Student: The target is a UVR domain-containing protein from Sphingobacteriaceae.

Target sequence: MNKKRNKQTLGLISRDGFFQPVSTLSVAGLEYASKSKAELREILEEKVKNEQYEDCALIRDELIKRS

Starting nanobody: QVQLVESGGGVVQPGRSLRLSCAASGFDINLYLMGWYRQAPGKQRELVARIFLLNVSTNYADSVKGRFTISRDNSKNTMYLQMNSLKPEDTAVYYCAALSFSPTGESKTYWGQGTQVTVSS

Structure prediction before any mutation:
Amino acid sequence: MNKKRNKQTLGLISRDGFFQPVSTLSVAGLEYASKSKAELREILEEKVKNEQYEDCALIRDELIKRS
Amino acid sequence: QVQLVESGGGVVQPGRSLRLSCAASGFDINLYLMGWYRQAPGKQRELVARIFLLNVSTNYADSVKGRFTISRDNSKNTMYLQMNSLKPEDTAVYYCAALSFSPTGESKTYWGQGTQVTVSS
Repeated sequence: MNKKRNKQTLGLISRDGFFQPVSTLSVAGLEYASKSKAELREILEEKVKNEQYEDCALIRDELIKRS
Repeated sequence: QVQLVESGGGVVQPGRSLRLSCAASGFDINLYLMGWYRQAPGKQRELVARIFLLNVSTNYADSVKGRFTISRDNSKNTMYLQMNSLKPEDTAVYYCAALSFSPTGESKTYWGQGTQVTVSS
């Protein structure tokens, strides 16, 4: 992807096309910000199964942004 | 204070239906991992069904697939379990549960007091 820094377009687009500006990104949640909604659902199910709840909170927060 | 109150249990004949309700207070059920568990005498509590936050997914135990349906009504802050084609092996105390997620990785499961379902001829 060509990285052009423009204040009007600076942000991240997820695999399924959800855009969010830099102001809504966090370092902890960056991995999930790039994922599609379907991928987030699958990862959430796996994290719950494995009792990895810190990631569940990050995934929840990402899903809230897209809802 | 988080509270969960189950209702709708009772004694029914095999093949009949029941609908369980779990009224929640102190939090928004749409933002929590919600579930139904059951425990028969002398057995471990087992997952029956769960519904993920924001309706992103549902899971069912193999023994209830096709017969039970989990749902929620966000306007009433209430979760439901529709139980069709009930069998004697479904006899148990049913519990609703809510799992919170914390940004620090801490989580807590909140439980209701349970409602008895008895399926016998």

Tutor: Every structure and outcome here is computed by a prediction model, not measured in an assay.

Student: The first step is G105N in CDR3, numbering sequentially along the chain. What happens?

Tutor: It ranks worse than the start, which stays our reference. The binder's Gly105 only grazes target Glu54, and the asparagine variant cannot be placed reliably. The loop may need glycine's flexibility or small size.

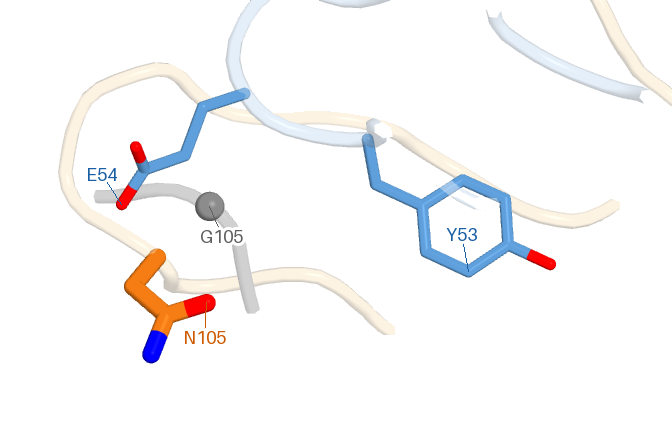
G105N near target Tyr53 and Glu54, with the old residue gray, the new one orange and target residues blue. In every panel, a dashed line is a polar contact in that particular model; the text counts only contacts that most of the models share.

Student: What about F101I, in the same loop?

Tutor: Predicted binding is reduced. Phe101 lies against the target's Tyr53, Cys56, Ala57 and Arg60, with a backbone hydrogen bond to Arg60. Isoleucine gives no dependable pose; although hydrophobic, it branches close to the backbone and may fit poorly.

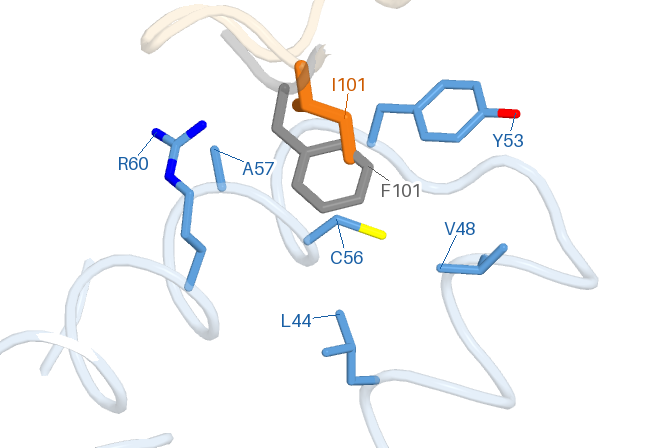
F101I with target Tyr53, Cys56, Ala57 and Arg60.

Student: And R50V, in CDR2?

Tutor: The calculation disfavors it. Arg50 just brushes target Val48, and the valine variant's placement is uncertain. So faint a contact doesn't explain the loss.

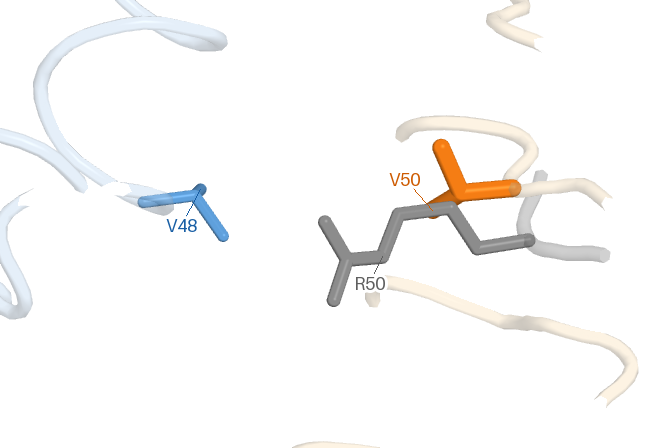
R50V beside target Val48.

Student: How does L54V + G105Q fare, across CDR2 and CDR3?

Tutor: It ranks worse. Leu54 rests on the target's Leu63 and Ile64, while Gly105 skims its Glu54, and the variant has no reliable pose. Valine may fall short of that hydrophobic pair, but either edit could be responsible.

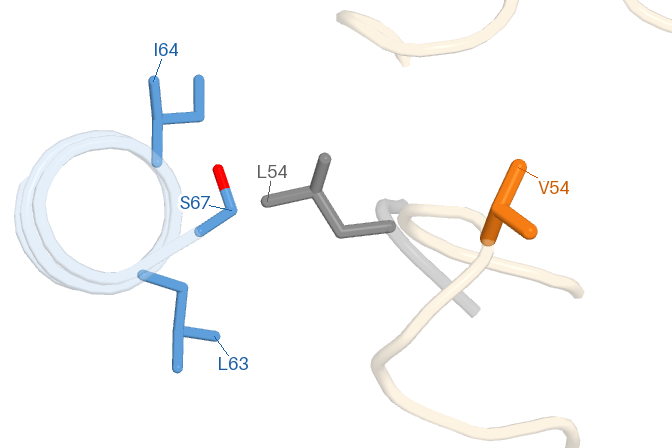
L54V with target Leu63, Ile64 and Ser67.

Student: What does S107T do in CDR3?

Tutor: Predicted binding is essentially unchanged, so the reference keeps serine. Both residues sit against target Tyr53, suggesting room for the extra methyl group. Elsewhere, the binder's Ser57 loses its hydrogen bond to target Glu45.

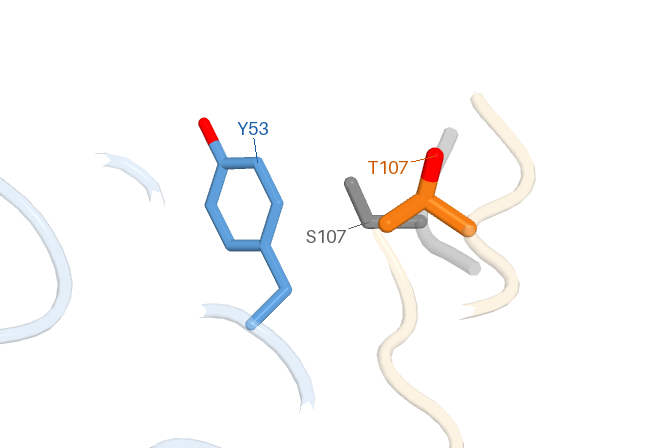
S107T beside target Tyr53.

Student: And F101Y + G105Y?

Tutor: That design is less likely to bind, by the model. Phe101's packing around target Cys56 and Ala57 gives way to an uncertain pose. A buried hydroxyl at 101 or bulk at 105 could be costly, but this step cannot separate them.

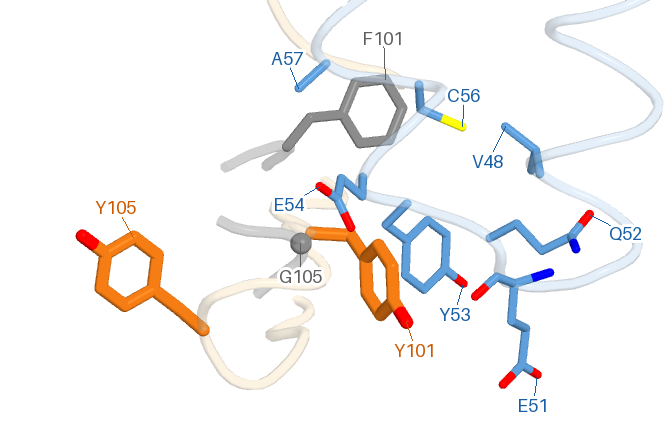
F101Y + G105Y laid onto the earlier design's pose, near target Tyr53, Glu54, Cys56 and Ala57.

Student: What happens with L33F, in CDR1?

Tutor: It ranks worse. Leu33 touches target Val48, and the model cannot settle on a complex with phenylalanine. The ring may be too bulky for this spot.

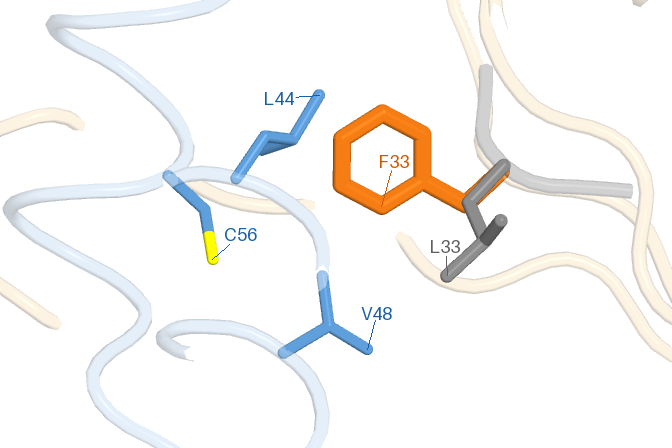
L33F with target Leu44, Val48 and Cys56.

Student: And L53P, in CDR2?

Tutor: It ranks better and becomes the reference. The binder's Leu53 contacts target Leu44 and Arg60, whereas proline hardly reaches Arg60. However, Arg50 now settles against target Val48, and Phe101 reaches both Leu44 and Val48. Proline restricts the backbone, so it may shape the loop in a way that seats other residues better.

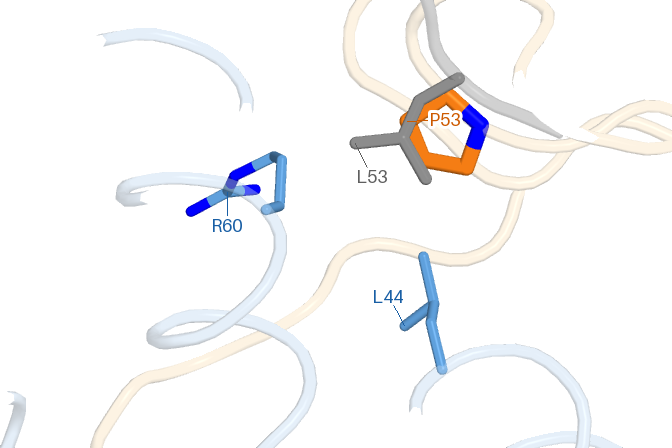
L53P with target Leu44 and Arg60.

Student: On that reference, what does R50K do?

Tutor: Predicted binding is sharply reduced. Lysine keeps the positive charge but scarcely meets target Val48, and Phe101 loses its contacts with target Leu44 and Val48. Charge alone seems insufficient: arginine's length and flat end group may matter, which also fits the valine result.

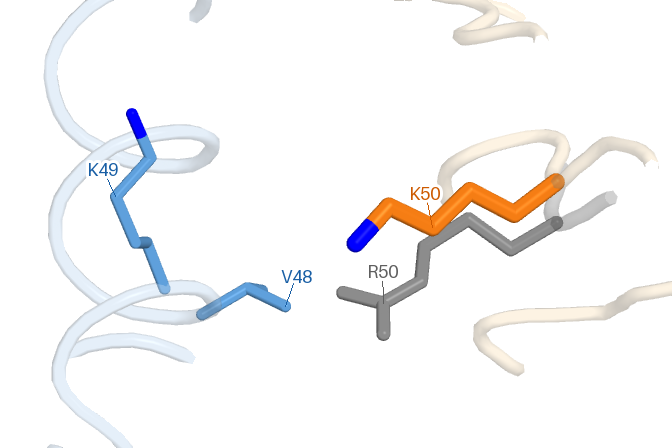
R50K near target Val48 and Lys49.

Student: What about F52S, also in CDR2?

Tutor: It ranks far worse. Phe52 covers Leu44, Glu45 and Val48 along a target helix, and serine leaves no trustworthy pose. A small polar group probably cannot replace the ring's broad nonpolar surface.

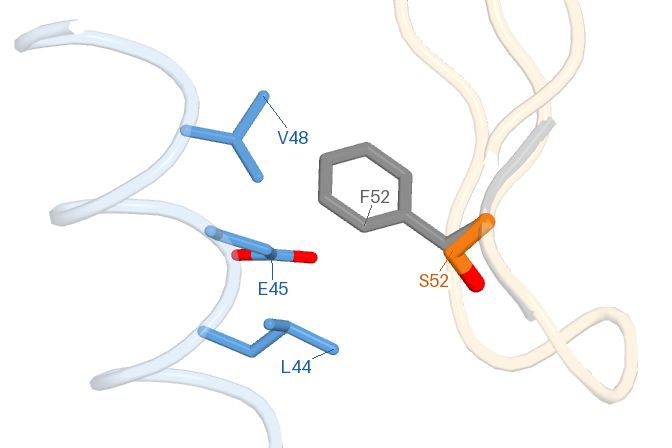
F52S laid onto the earlier design's pose, with target Leu44, Glu45 and Val48.

Student: And F101L?

Tutor: The calculation favors it, so it joins L53P in the reference. Before this edit, Phe101 contacts the target's Leu44, Val48, Cys56, Ala57 and Arg60. Leucine sits on Tyr53, Cys56 and Ala57 of the target, with a backbone hydrogen bond to Arg60. The binder's Leu31 and Leu54 also gain packing on that arginine, and Leu31 adds a backbone hydrogen bond to it. Leucine is smaller than phenylalanine and branches farther out than isoleucine, which may allow a snugger fit.

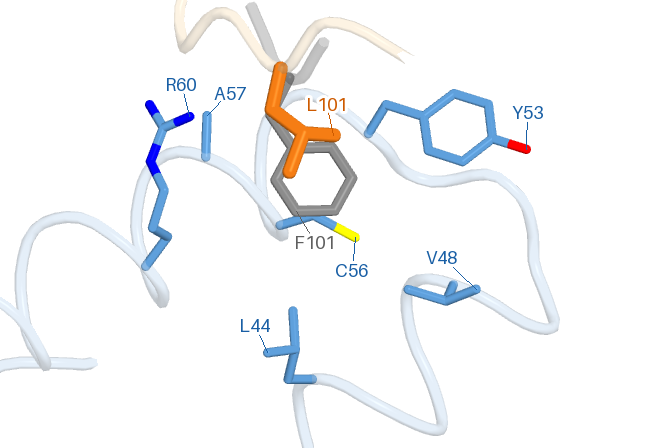
F101L among target Leu44, Val48, Tyr53, Cys56, Ala57 and Arg60.

Student: How does L33T compare with that reference?

Tutor: It is much less likely to bind, by the model. Leu33 leans on target Val48, while the threonine variant has no clear placement. A shorter, more polar side chain may leave a gap.

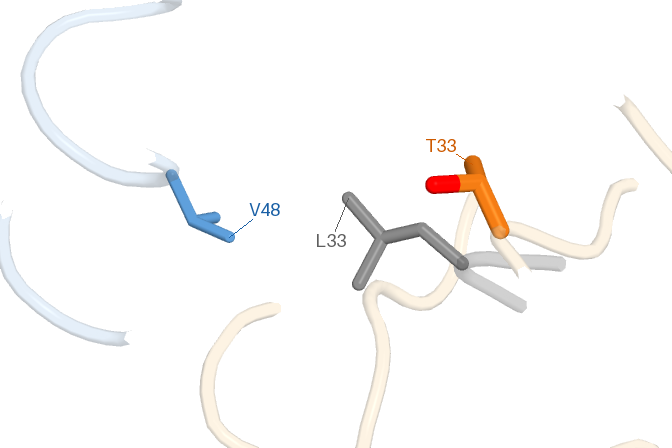
L33T beside target Val48.

Student: And L54Y?

Tutor: The calculation strongly disfavors it. Leu54 now nestles against target Arg60, Leu63 and Ile64, and tyrosine yields no convincing complex. Its rigid ring and hydroxyl may suit this patch less well than a compact aliphatic chain.

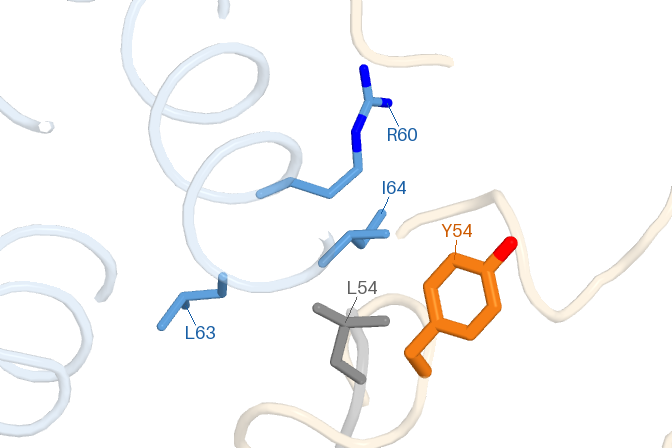
L54Y with target Arg60, Leu63 and Ile64.

Student: What does L33Y do?

Tutor: It ranks far worse. Leucine's contact with target Val48 again gives way to an uncertain pose. With two aromatics and threonine all disfavored, the position seems to want a medium-sized hydrophobic residue.

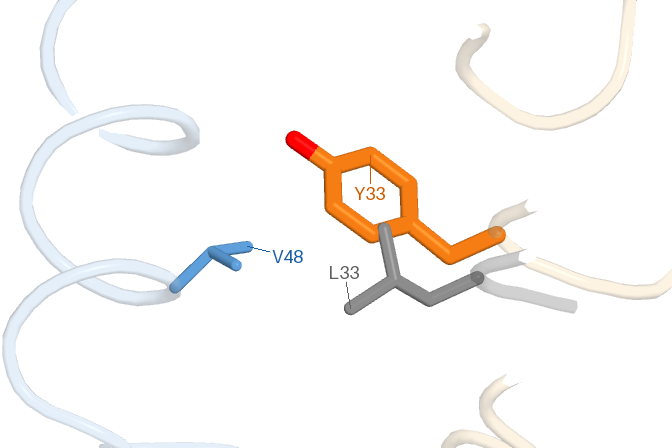
L33Y beside target Val48.

Student: How about I29F + S57L, in CDR1 and CDR2?

Tutor: Predicted binding is improved, and both edits enter the reference. Ser57 touches and hydrogen-bonds to target Glu45; leucine gives up that bond but spans Leu44, Glu45 and Val48. The binder's Phe52 trades target Glu45 for Cys56 and Arg60, and its Val56 gains target Leu63. Meanwhile, Leu33 loses target Val48, and Leu54 loses target Arg60. Neither residue at 29 contacts the target consistently, so wider hydrophobic coverage at 57 is a plausible explanation, but no variant isolates it.

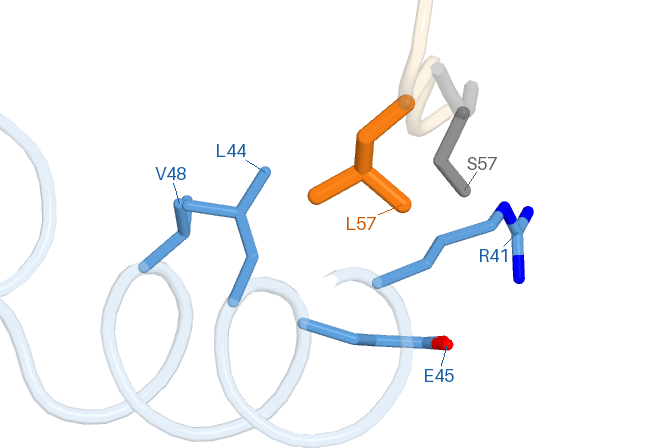
S57L with target Arg41, Leu44, Glu45 and Val48.

Student: What happens with F52L?

Tutor: Predicted binding is greatly reduced. Phe52 bridges the target's Leu44, Val48, Cys56 and Arg60, whereas leucine reaches only Leu44, Glu45 and Val48. Some packing appears elsewhere, but the binder's Val56 loses target Leu63 and a backbone hydrogen bond to target Arg41, and Leu57 loses target Leu44. As with serine, the ring's reach seems to be missing.

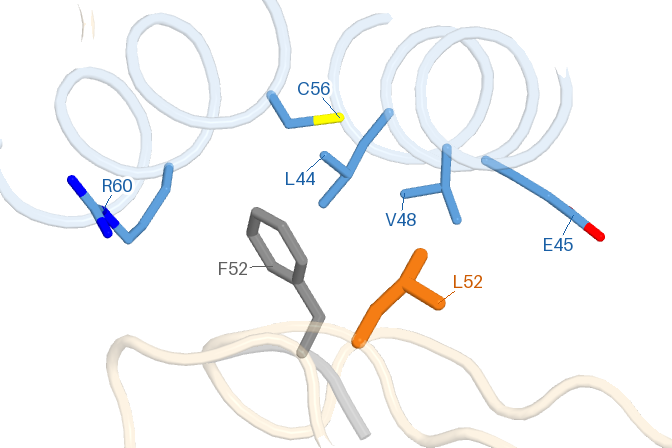
F52L among target Leu44, Glu45, Val48, Cys56 and Arg60.

Student: And L57R?

Tutor: It ranks far worse. Arginine forms a salt bridge with target Glu45 but gives up leucine's contacts with Leu44 and Val48. Other gains include a hydrogen bond from the binder's Asn59 to Glu45, yet Phe52 loses target Cys56 and Arg60, and Val56 loses its bond to target Arg41. A charge pair, which competes with water, apparently cannot repay the lost packing.

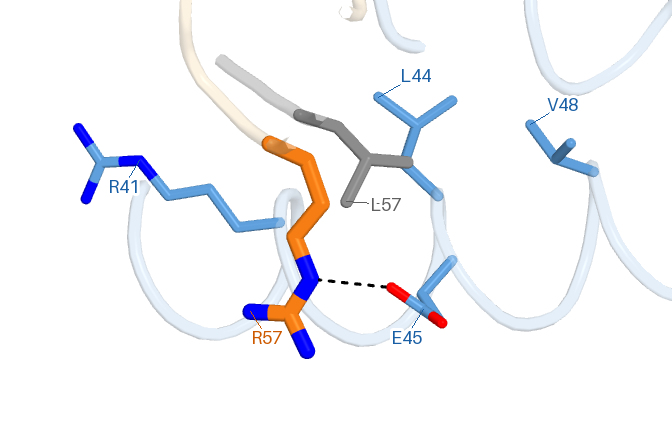
L57R with target Arg41, Leu44, Glu45 and Val48.

Student: What about P53K + L101N?

Tutor: By the model, this design is far less likely to bind. In the reference, Pro53 rests on target Arg60, while Leu101 meets target Tyr53, Ala57 and Arg60. The variant cannot be placed with confidence. Lysine could repel Arg60, and asparagine puts a polar group in a largely nonpolar spot, but their separate effects are unknown.

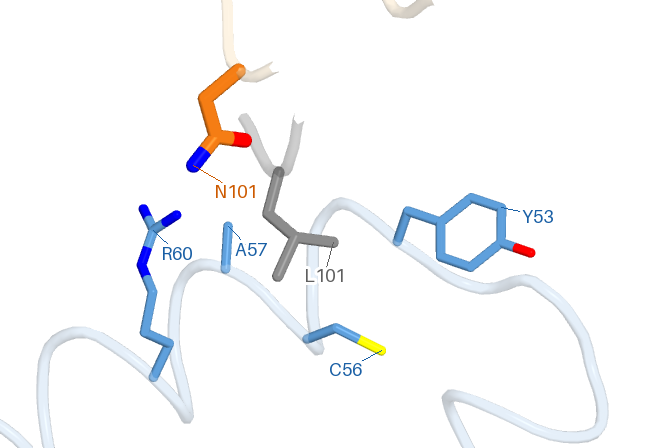
L101N laid onto the earlier design's pose, with target Tyr53, Cys56, Ala57 and Arg60.

Student: And L99P, in CDR3?

Tutor: It is heavily disfavored by the calculation. Leu99 lies against target Tyr53, and no reliable complex emerges with proline. Proline offers less reach and lacks a backbone amide hydrogen, so here it may both weaken packing and distort the loop's base.

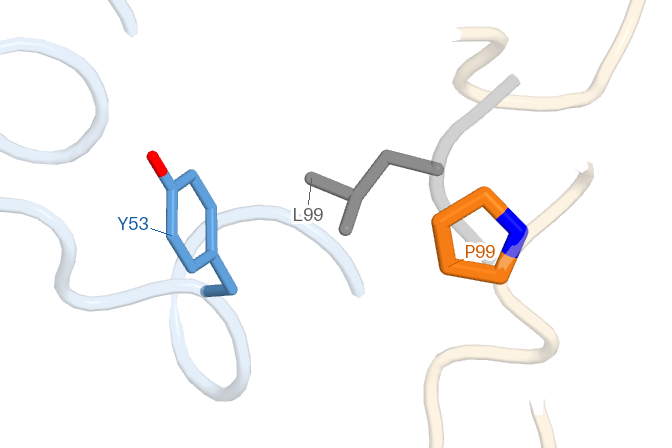
L99P beside target Tyr53.

Student: Which design ranks best overall?

Tutor: The one carrying I29F + L53P + S57L + F101L. It ranks far better than the start, and its interface is predicted with confidence.

Its sequence is: QVQLVESGGGVVQPGRSLRLSCAASGFDFNLYLMGWYRQAPGKQRELVARIFPLNVLTNYADSVKGRFTISRDNSKNTMYLQMNSLKPEDTAVYYCAALSLSPTGESKTYWGQGTQVTVSS

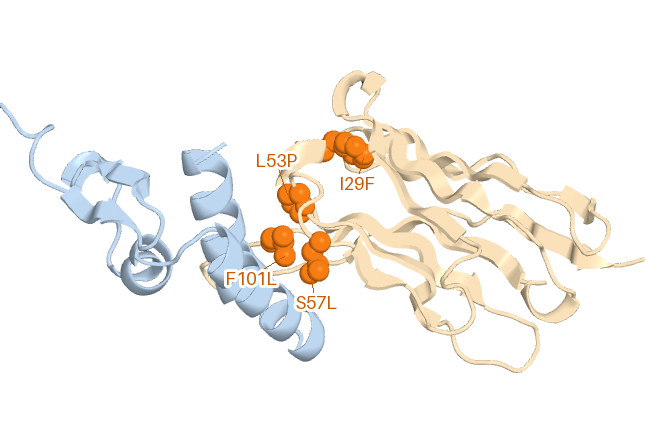
The whole final complex, with the target pale blue, the binder pale orange and the side chains that differ from the start as orange spheres.

Student: So what does this target want from a binder?

Tutor: The predictions favor closely fitted hydrophobic side chains against its helices. In CDR2, that means phenylalanine at 52 spanning target Leu44, Val48, Cys56 and Arg60, leucine at 57 along target Leu44, Glu45 and Val48, and leucine at 54 on target Leu63 and Ile64. Arginine is preferred at 50 and proline at 53.

In CDR3, they favor leucines at 99 and 101 around target Tyr53, glycine at 105, and either serine or threonine at 107. Backbone hydrogen bonds complete the modelled interface, linking the binder's Leu31 and Leu101 to target Arg60, and its Val56 to target Arg41. Leucine is also preferred at 33, although it no longer packs against the target in the best design.

The predictions argue against shrinking 52, putting aromatics at 33 or 54, and using threonine at 33, isoleucine at 101 or proline at 99. They also disfavor trading the hydrophobic coverage at 57 for a salt bridge. Matching charge or hydrophobicity is not enough: the favored side chains appear to match the shape of each spot too.